An asparagine on a short helix of riboflavin synthase lay at the heart of this site, among patches of hydrophobic surface and exposed backbone. The target enzyme came from Pseudomonadota, and the binder was an antibody Fv. Nothing was tested at the bench, so all structures and outcomes here were computed.

Target sequence: MFTGIIIDIGEIRKITKKDEDILLSIYSSNIKEFTHGMSISCSGVCLTVINFKKNGKGYTFDVYVSKETLSKTNLGNLTEGDFINLEKSLSLGDEMSGHIVQGHIDGIVRVKNIESIGESKKFCFALDGDLMKFIAPKGSVSLDGTSLTVNNVTHSQFEINFIPFTLDHTTWKYRNVGDSVNLEVDILARYVLKSNG

Starting antibody, numbered sequentially along each chain: VH: QVHLQQSGAELLRPGTSVKMSCKASGYTLSRYPMGWTKQRPGHGLEWIGDINPSLGIINYNEKFKGKATLTADKSSSTAYMQFSSLTSEDSAIYYCARGPKGFYLVPYFEYWGQGTSVTVSS VL: DIILTQDELSNPVTSGESVSISCRSSKSVDDSDPYSDFNWFLQRPGQSPQLLIYLISNRASGVSDRFSGSGSGTDFTLEISRVKAEDVGVYYCQQVLKRRETFGGGTKLEIK

Computed backbone of the complex, before any changes:
């Protein structure tokens, strides 16, 4: 379980093919305490660390990514040298910022427009209508593992304002118009709609 | 400076195979998708397929499945396309092209090689 | 299957004029579909294709602001203002749908 507060920008150092699956080797400079079997959110995808080693001032760790995960997330578009948002799973006693993020991707959104507003950026995203019912103004979403507040919602689009801190500390500074982004809707929104229907 | 250098012209007999190369320089081959396009006089441009060299994921135009084989060799910075069972309809110019940096589910192609002319004689 | 229809230009264009190149598709472009896209290319005589416009209206890096793309649904347009000699060639539209890429037949631009 995660909060959507990104703690590092990882770098894909190596991709090893394992039949239809892959092994990702990811470098992290900020994550310091690794254990075998721990969970790390990788651009919002909950993955299990199976190996790690110190590499300079940081660590390189390995995660296994199934064919299913590759087909349903933007991890299927990775190349070596790509950057990826990282968050360690919550421990008992950790402060919960952001919102409840499971690390299970519900769908893919596309960046349709980026507008600079001073040092901030306003992003507009396109999303399939079936998932739009879970997107509410002033509600939370997880995009590439980042907990974000929705500003505006239209029929097939929603808007988010990215402040400089978020841009500087996540892969959002590298996103361009046309990029595909992992979406997880707010679990509370999903259960509310189920209880009403 | 991004450059894609394709292999030279080929004159081939029907029923044989050809393997064309596309050598990348000025960037790391494995960090960008590579696409292949056929151009035959009077038929315009026709997409064959693309490959993600890091993941090994290949998307083929259904028309070329079983006909074309896309591969990439990271150590030589070279992408390859092999055509089998050549016919006169395979006579064309074939281009490799590099896709964009970013997370595009279907890449558009920015940088193109000079083309490889293939002629299949009767 | 997608069919892209590009009309021919009836006459060579005078240098400095504006020209409009149309492309009509048999299948609608859905803005909300991340597997759907629409692009424009120029192939100058003796050269490889050059990307001009991606995602309907975004200019590729290094492309002059004299080029602009627009359209929705099944109808798309490339506008070229102040046509120059360097703009001579064949213009291709391209649609992507469900990972399948289809090119139009091309529109030849000539300057008299």
């Amino acid at each position: 379980m995660f909060t959507g507060i990104i703690i590092d920008i990882g770098e894909i150092r190596k991709i090893t093919k394992k039949d239809e699956d892959i092994l990702l080797s990811i470098y992290s400079s900020n994550i310091k305490e690794f254990t075998h079997g721990m969970s790390i959110s990788c651009s919002g995808v909950c993955l299990t660390v199976i190996n790690f080693k110190k590499n300079g001032k940081g660590y390189t760790f390995d995660v296994y990514v199934s064919k299913e995960t590759l087909s349903k997330t933007n991890l299927g578009n990775l190349t070596e040298g790509d950057f990826i948002n990282l968050e360690k799973s919550l421990s008992l006693g950790d402060e919960m910022s952001g919102h409840i993020v499971q690390g299970h991707i519900d769908g893919i959104v596309r960046v349709k427009n980026i507008e600079s507003i001073g040092e901030s950026k306003k992003f507009c995203f396109a999303l399939d209508g079936d998932l739009m019912k879970f997107i509410a103004p002033k509600g939370s979403v997880s995009l590439d593992g980042t907990s974000l507040t929705v500003n505006n919602v239209t029929h097939s689009q929603f808007e988010i304002n990215f402040i400089p801190f978020t841009l500087d500390h996540t892969t959002w500074k590298y996103r361009n118009v046309g990029d595909s982004v992992n979406l997880e809707v707010d679990i509370l929104a999903r259960y509310v709609l189920k209880s009403n229907g | 400076q991004v450059h894609l250098q394709q292999s030279g012209a080929e004159l081939l007999r029907p029923g044989t195979s050809v393997k064309m190369s596309c050598k990348a320089s000025g960037y790391t081959l494995s960090r960008y998708p590579m696409g292949w396009t056929k151009q035959r006089p009077g038929h315009g441009l026709e997409w064959i397929g693309d490959i993600n060299p890091s993941l090994g994921i290949i998307n083929y135009n259904e028309k070329f499945k079983g006909k074309a084989t896309l591969t990439a060799d990271k150590s030589s910075s070279t992408a390859y396309m092999q055509f089998s069972s050549l016919t006169s309809e395979d006579s064309a110019i074939y281009y490799c092209a590099r896709g964009p940096k970013g997370f595009y589910l279907v890449p558009y192609f920015e940088y193109w090689g000079q083309g490889t002319s293939v002629t299949v004689s009767s | 299957d997608i069919i892209l229809t590009q009309d021919e230009l009836s006459n060579p264009v005078t240098s400095g004029e504006s020209v409009s190149i149309s492309c009509r598709s048999s299948k609608s472009v859905d803005d909300s579909d991340p597997y759907s896209d629409f692009n424009w290319f120029l192939q100058r005589p003796g050269q490889s294709p050059q990307l001009l416009i991606y995602l309907i209206s975004n200019r590729a890096s290094g492309v002059s602001d004299r080029f602009s793309g627009s359209g929705s649904g099944t109808d798309f347009t490339l506008e070229i203002s102040r046509v120059k000699a360097e703009d001579v060639g064949v213009y291709y539209c391209q649609q992507v749908l469900k990972r399948r890429e289809t090119f139009g037949g091309g529109t030849k631009l000539e300057i008299k």

The asparagine was target Asn77. The heavy chain covered it and the neighbouring Thr79 and Glu80, while the light chain lay against target Ile108, Arg110 and Val177. Each mutant was compared with the parent, meaning the best design up to that point.

## Mutant 1: light-chain Asn58Met

Light-chain Asn58, in CDR-L2, only grazed target Val177. With methionine there, predicted affinity went down, and the parent was kept. Met58 packed against Val177, but the antibody shifted and heavy-chain Leu55 left target Gly76 and Asn77, which may have outweighed the local gain.

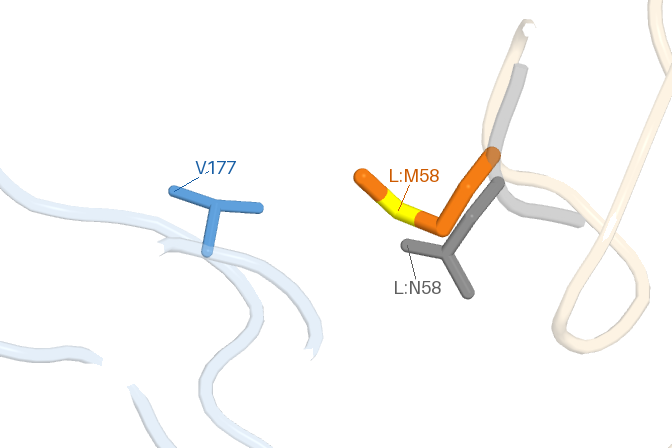
Light-chain Asn58Met by target Val177, with the old binder laid onto the new pose, the old side chain gray, the new one orange and the target blue. In every panel, a dashed line is a polar contact in that particular model; only those that persist from model to model count as bonds in the text.

## Mutant 2: heavy-chain Leu55Gln, light-chain Asn58Tyr

Heavy-chain Leu55, in CDR-H2, rested on target Ile15, Ile22, Gly76 and Asn77, while light-chain Asn58 skimmed Val177. The model suggested that the pair raised affinity, and this mutant became the parent.

Gln55 still lay against both isoleucines, and it added hydrogen bonds to the backbone of target Leu75, Gly76 and Leu78, which a leucine side chain cannot make. Tyr58 packed on target Val177 and hydrogen-bonded to the backbone of Lys112. Either substitution could have supplied the gain.

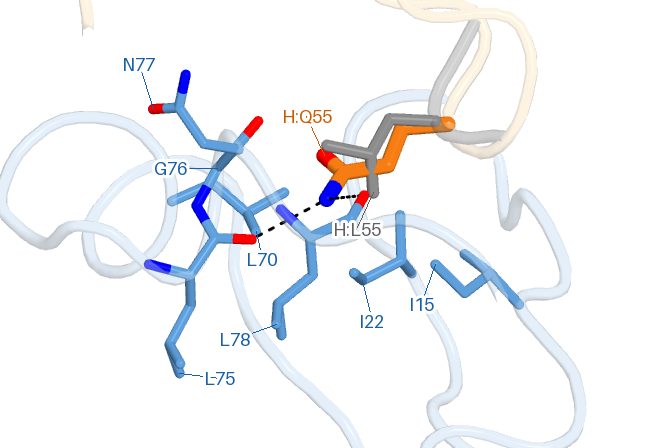
Heavy-chain Leu55Gln among target Ile15, Ile22 and Leu75 to Leu78.

## Mutant 3: heavy-chain Tyr104Ser

Heavy-chain Tyr104, in CDR-H3, packed on target Gly178, hydrogen-bonded to the backbone of Val177 and used its own backbone to bond to Asn77. Serine made a poorer predicted binder than the parent and was set aside. Only the Asn77 bond survived, so in this setting the short side chain apparently found nothing to replace the ring's contacts.

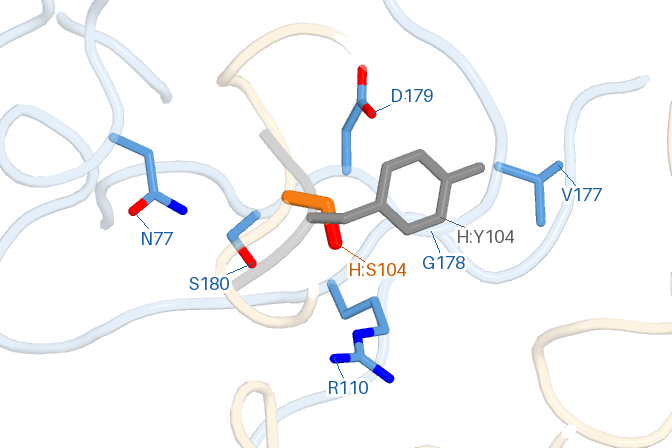
Heavy-chain Tyr104Ser near target Asn77 and Val177 to Ser180.

## Mutant 4: heavy-chain Gln55Leu, light-chain Pro34Ala

Heavy-chain Gln55 bonded to the target backbone around Gly76, and light-chain Pro34, in CDR-L1, sat on target Ile108. The expected effect on affinity was detrimental, so neither substitution was kept.

Leu55 packed in the same place without the hydrogen bonds. Ala34 still touched target Ile108 and gained a backbone bond to Arg110. Losing the glutamine's bonds was a plausible cause, although removing proline could also have loosened CDR-L1.

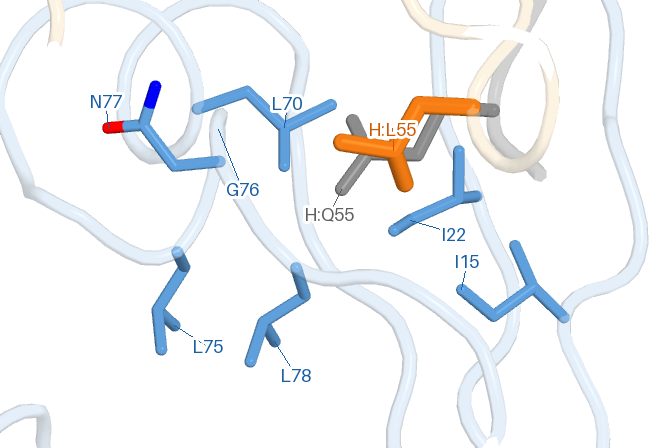
Heavy-chain Gln55Leu beside target Ile15, Ile22 and Leu75 to Leu78.

## Mutant 5: heavy-chain Pro33Tyr

Heavy-chain Pro33, in CDR-H1, had no consistent contact with the target. Predicted binding was enhanced by tyrosine, which was carried forward.

Tyr33 packed on target Thr79 and hydrogen-bonded to the backbone of Asn77, probably because it was long enough to span the gap. Nearby, heavy-chain Ser30 gained a bond to target Glu80 and heavy-chain Gly102 one to Thr79, while heavy-chain Phe103 left target Asn74 and Leu78.

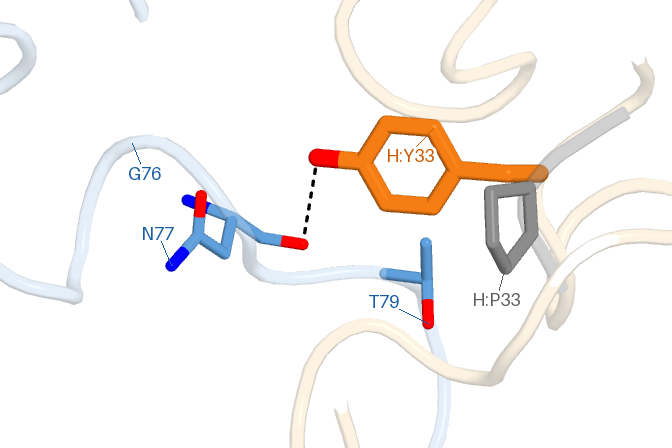
Heavy-chain Pro33Tyr facing target Gly76, Asn77 and Thr79.

## Mutant 6: heavy-chain Tyr104Ser

In the Tyr33 parent, heavy-chain Tyr104 packed on target Asn176 and bonded to the backbone of Tyr174. In the serine variant, predicted recognition of the target improved, giving a new parent.

Ser104 hydrogen-bonded to target Asp179, and heavy-chain Val106 settled on Gly178. The substitution that lost in mutant 3 had now won, presumably because CDR-H3 sat differently and a short hydroxyl side chain could reach the carboxylate.

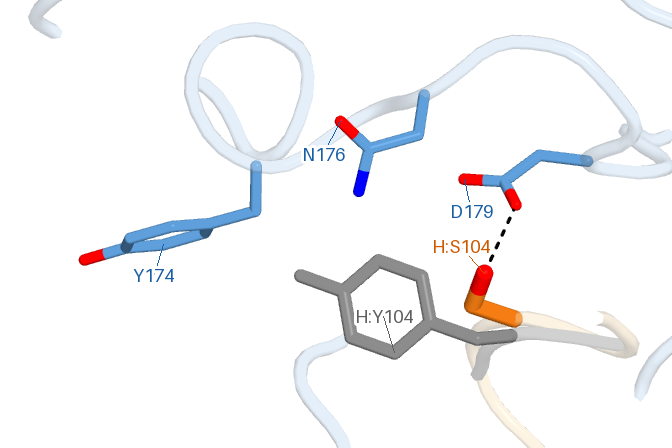
Heavy-chain Tyr104Ser with target Tyr174, Asn176 and Asp179.

## Mutant 7: heavy-chain Gly102Ser

Heavy-chain Gly102, in CDR-H3, bonded through its backbone to target Thr79. With serine, predicted affinity fell sharply, and the parent stood. The mutant could not be placed reliably on the target. Glycine may have allowed a close approach or a backbone turn that a side chain would obstruct.

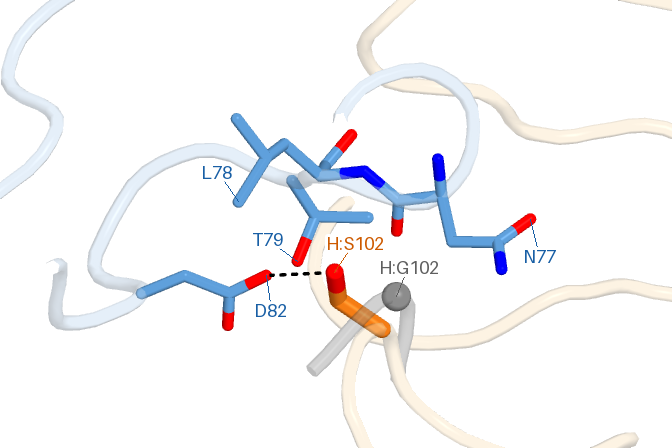
Heavy-chain Gly102Ser near target Asn77, Leu78, Thr79 and Asp82.

## Mutant 8: light-chain Tyr35Trp

Light-chain Tyr35, in CDR-L1, both packed against target Asn77 and hydrogen-bonded to it. The model suggested higher affinity with tryptophan, and this mutant became the parent.

Trp35 kept both interactions, as an indole offers a broad face and an NH donor. Light-chain Asp31 and Pro34 gained packing on target Lys112 and Ser180, respectively, though some hydrogen bonds elsewhere were lost. The larger ring may have seated the loop better.

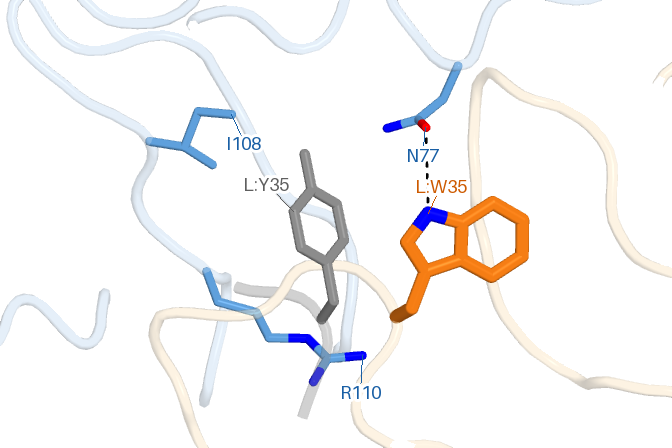
Light-chain Tyr35Trp with target Asn77, Ile108 and Arg110.

## Mutant 9: heavy-chain Tyr33Phe and Asn52Gln

Heavy-chain Tyr33 packed on target Thr79 and bonded to the backbone of Asn77, while heavy-chain Asn52, in CDR-H2, bonded to that of Leu78. Relative to the parent, the double mutant was a far poorer predicted binder and was dropped.

No dependable pose emerged. One substitution removed a hydroxyl and the other lengthened an amide side chain, so either might have upset the bonding to this stretch of backbone.

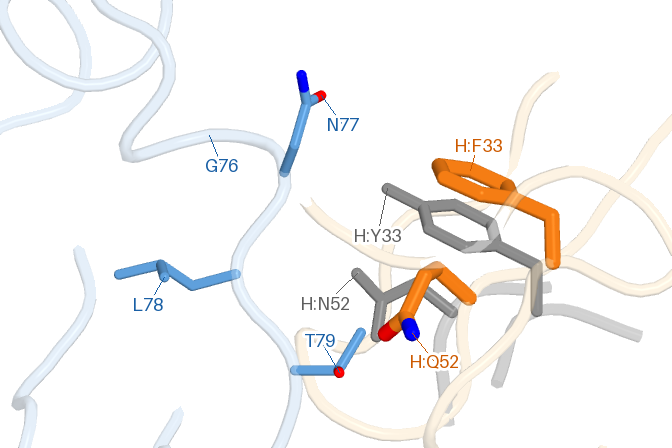
Heavy-chain Tyr33Phe and Asn52Gln along target Gly76 to Thr79.

## Mutant 10: light-chain Trp35Ser

Light-chain Trp35 lay against target Asn77 and hydrogen-bonded to it. The expected effect of serine was strongly detrimental, and tryptophan stayed. Ser35 lost Asn77 and merely brushed target Arg110, while light-chain Asp31 and Pro34 also lost packing. A hydroxyl without a ring seemed too small to reach the asparagine or support the loop.

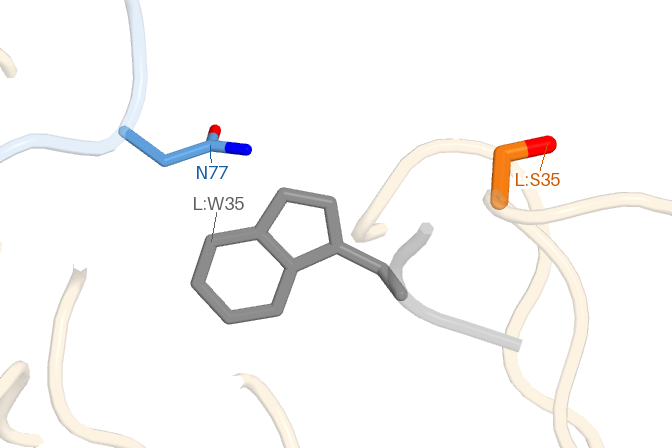
Light-chain Trp35Ser opposite target Asn77.

## Mutant 11: light-chain Leu55Met

Light-chain Leu55, in CDR-L2, covered target Val177 and Gly178. Predicted binding was diminished with methionine, which was not retained. Met55 kept Gly178 but traded Val177 for Arg110, suggesting that branched leucine fitted the valine better than a flexible, unbranched chain.

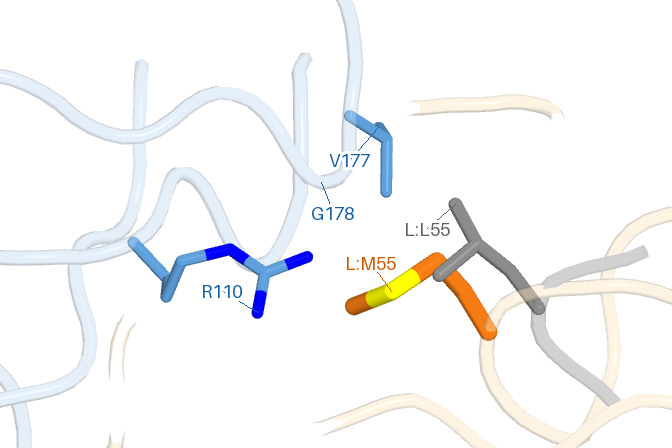
Light-chain Leu55Met beside target Arg110, Val177 and Gly178.

## Mutant 12: heavy-chain Arg31Lys

Heavy-chain Arg31, in CDR-H1, formed a salt bridge with target Glu11, packed on Gly81 and bonded through its backbone to Thr79. In the lysine variant, predicted recognition was about equal to that of the parent, which remained in place. Lys31 kept the backbone bond and packed on target Glu80. The missing salt bridge had apparently contributed little, or was compensated.

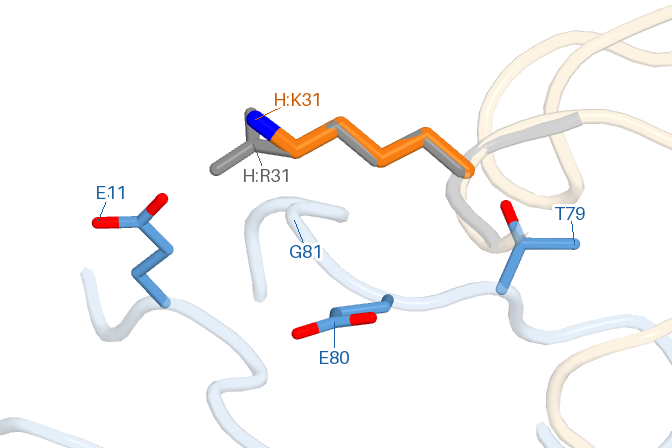
Heavy-chain Arg31Lys near target Glu11 and Thr79 to Gly81.

## Mutant 13: heavy-chain Ser54Ala

Heavy-chain Ser54, in CDR-H2, touched target Ile15 and Thr79 and bonded to the backbone of Glu80. Predicted affinity went down with alanine, so serine stayed. Ala54 preserved the packing but lacked the hydroxyl, whose hydrogen bond was the likely difference.

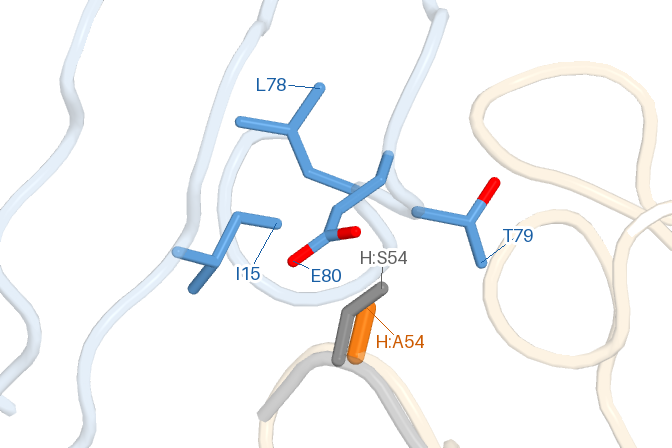
Heavy-chain Ser54Ala with target Ile15 and Leu78 to Glu80.

## Mutant 14: heavy-chain Gly102Leu

Heavy-chain Gly102 still made its backbone bond to target Thr79. The model suggested that leucine left affinity far lower, and the parent was kept. As with serine, no trustworthy pose was found. A similar result from small polar and large hydrophobic side chains pointed to a need for glycine itself.

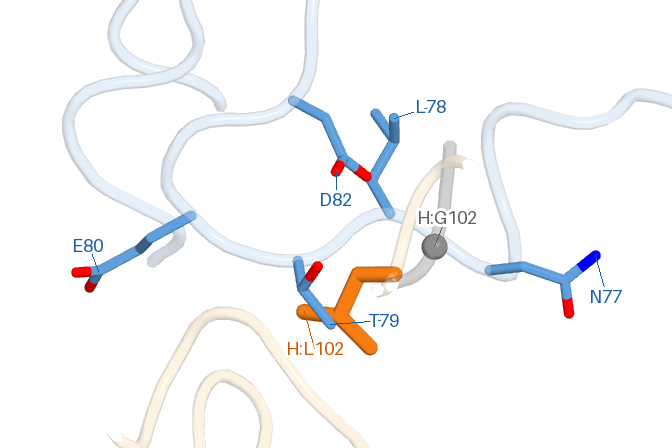
Heavy-chain Gly102Leu, laid onto the earlier design's pose, near target Asn77 to Glu80 and Asp82.

## Mutant 15: heavy-chain Leu105Arg

Heavy-chain Leu105, in CDR-H3, packed on target Asn77. Arginine made a much poorer predicted binder than the parent and was discarded. Arg105 gained a backbone bond to target Asp179, but left Asn77 and brought its positive charge close to Arg110. Repulsion and lost packing probably both counted.

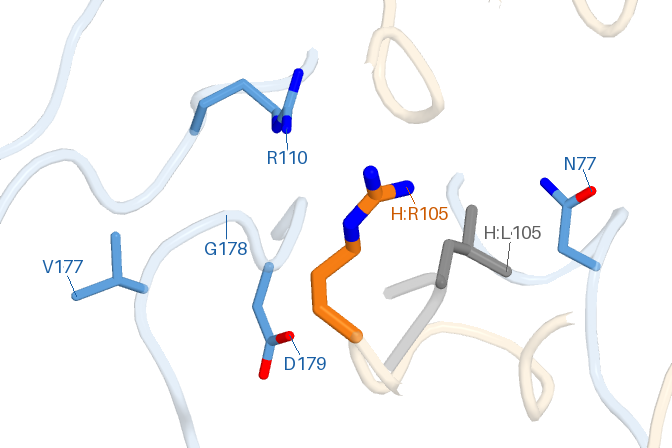
Heavy-chain Leu105Arg among target Asn77, Arg110 and Val177 to Asp179.

## Mutant 16: heavy-chain Val106Met, light-chain Ser36Asp

Heavy-chain Val106, in CDR-H3, rested on target Gly178, and light-chain Ser36, in CDR-L1, bonded through its backbone to Arg110. The expected effect of the pair was strongly detrimental, and the parent stood.

Both new residues kept those contacts, and Asp36 formed no salt bridge with the arginine. Heavy-chain Phe103 lost its hold on target Asp82, but the contacts did not show which substitution was responsible.

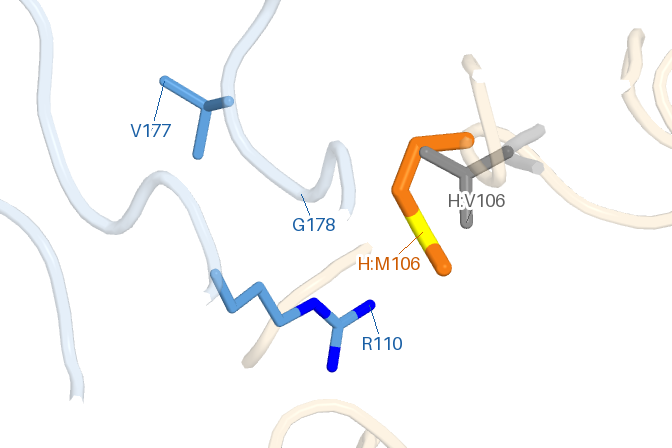
Heavy-chain Val106Met near target Arg110, Val177 and Gly178.

## Mutant 17: light-chain Asp33Val

Light-chain Asp33, in CDR-L1, met target Arg110 through a backbone hydrogen bond. Predicted binding was diminished with valine, which was not adopted. That bond persisted, but light-chain Asp31 lost its packing on target Lys112 and Ala126, hinting at an indirect effect on loop shape.

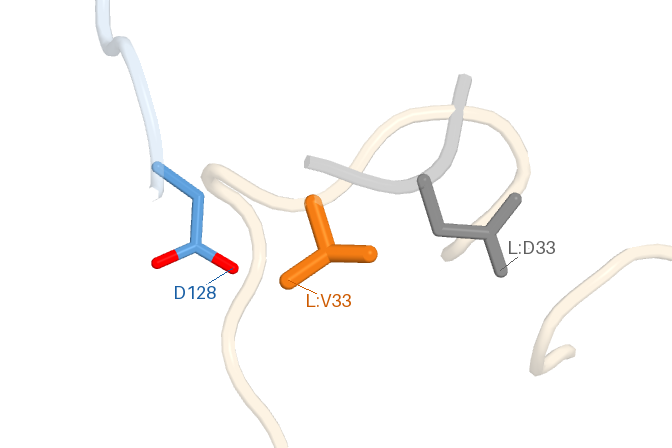
Light-chain Asp33Val near target Asp128, with the old binder laid onto the new pose.

## What the target favored

The best design was mutant 8, which carried heavy-chain Pro33Tyr, Leu55Gln and Tyr104Ser with light-chain Tyr35Trp and Asn58Tyr. It was predicted to bind far better than the starting antibody, and its interface was modelled with confidence.

Final sequence: VH: QVHLQQSGAELLRPGTSVKMSCKASGYTLSRYYMGWTKQRPGHGLEWIGDINPSQGIINYNEKFKGKATLTADKSSSTAYMQFSSLTSEDSAIYYCARGPKGFSLVPYFEYWGQGTSVTVSS VL: DIILTQDELSNPVTSGESVSISCRSSKSVDDSDPWSDFNWFLQRPGQSPQLLIYLISYRASGVSDRFSGSGSGTDFTLEISRVKAEDVGVYYCQQVLKRRETFGGGTKLEIK

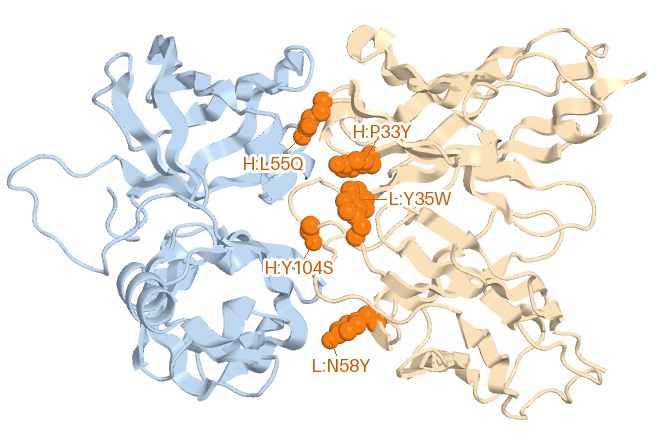
The whole final complex, with the target pale blue, the binder pale orange and the side chains that differ from the start as orange spheres.

The predictions favored polar groups able to reach the target backbone from Gly76 to Glu80, supplied by heavy-chain Tyr33, Asn52, Ser54 and Gln55, although Asn52 and Gln55 were never changed alone. Around target Asn77, they favored a large hydrogen-bonding aromatic at light-chain 35 and leucine at heavy-chain 105. Heavy-chain 102 was best left as glycine, beside the Phe103 that packed on target Phe83 and Tyr174. Serine at heavy-chain 104 suited target Asp179, but only once Tyr33 was present.

Light-chain Leu55 and Tyr58 covered target Val177, and the CDR-L1 backbone held Arg110, while heavy-chain 31 accepted either arginine or lysine. The predictions argued against a side chain at heavy-chain 102, a small residue at light-chain 35, positive charge beside target Arg110, and removing the polar groups that met the target's backbone.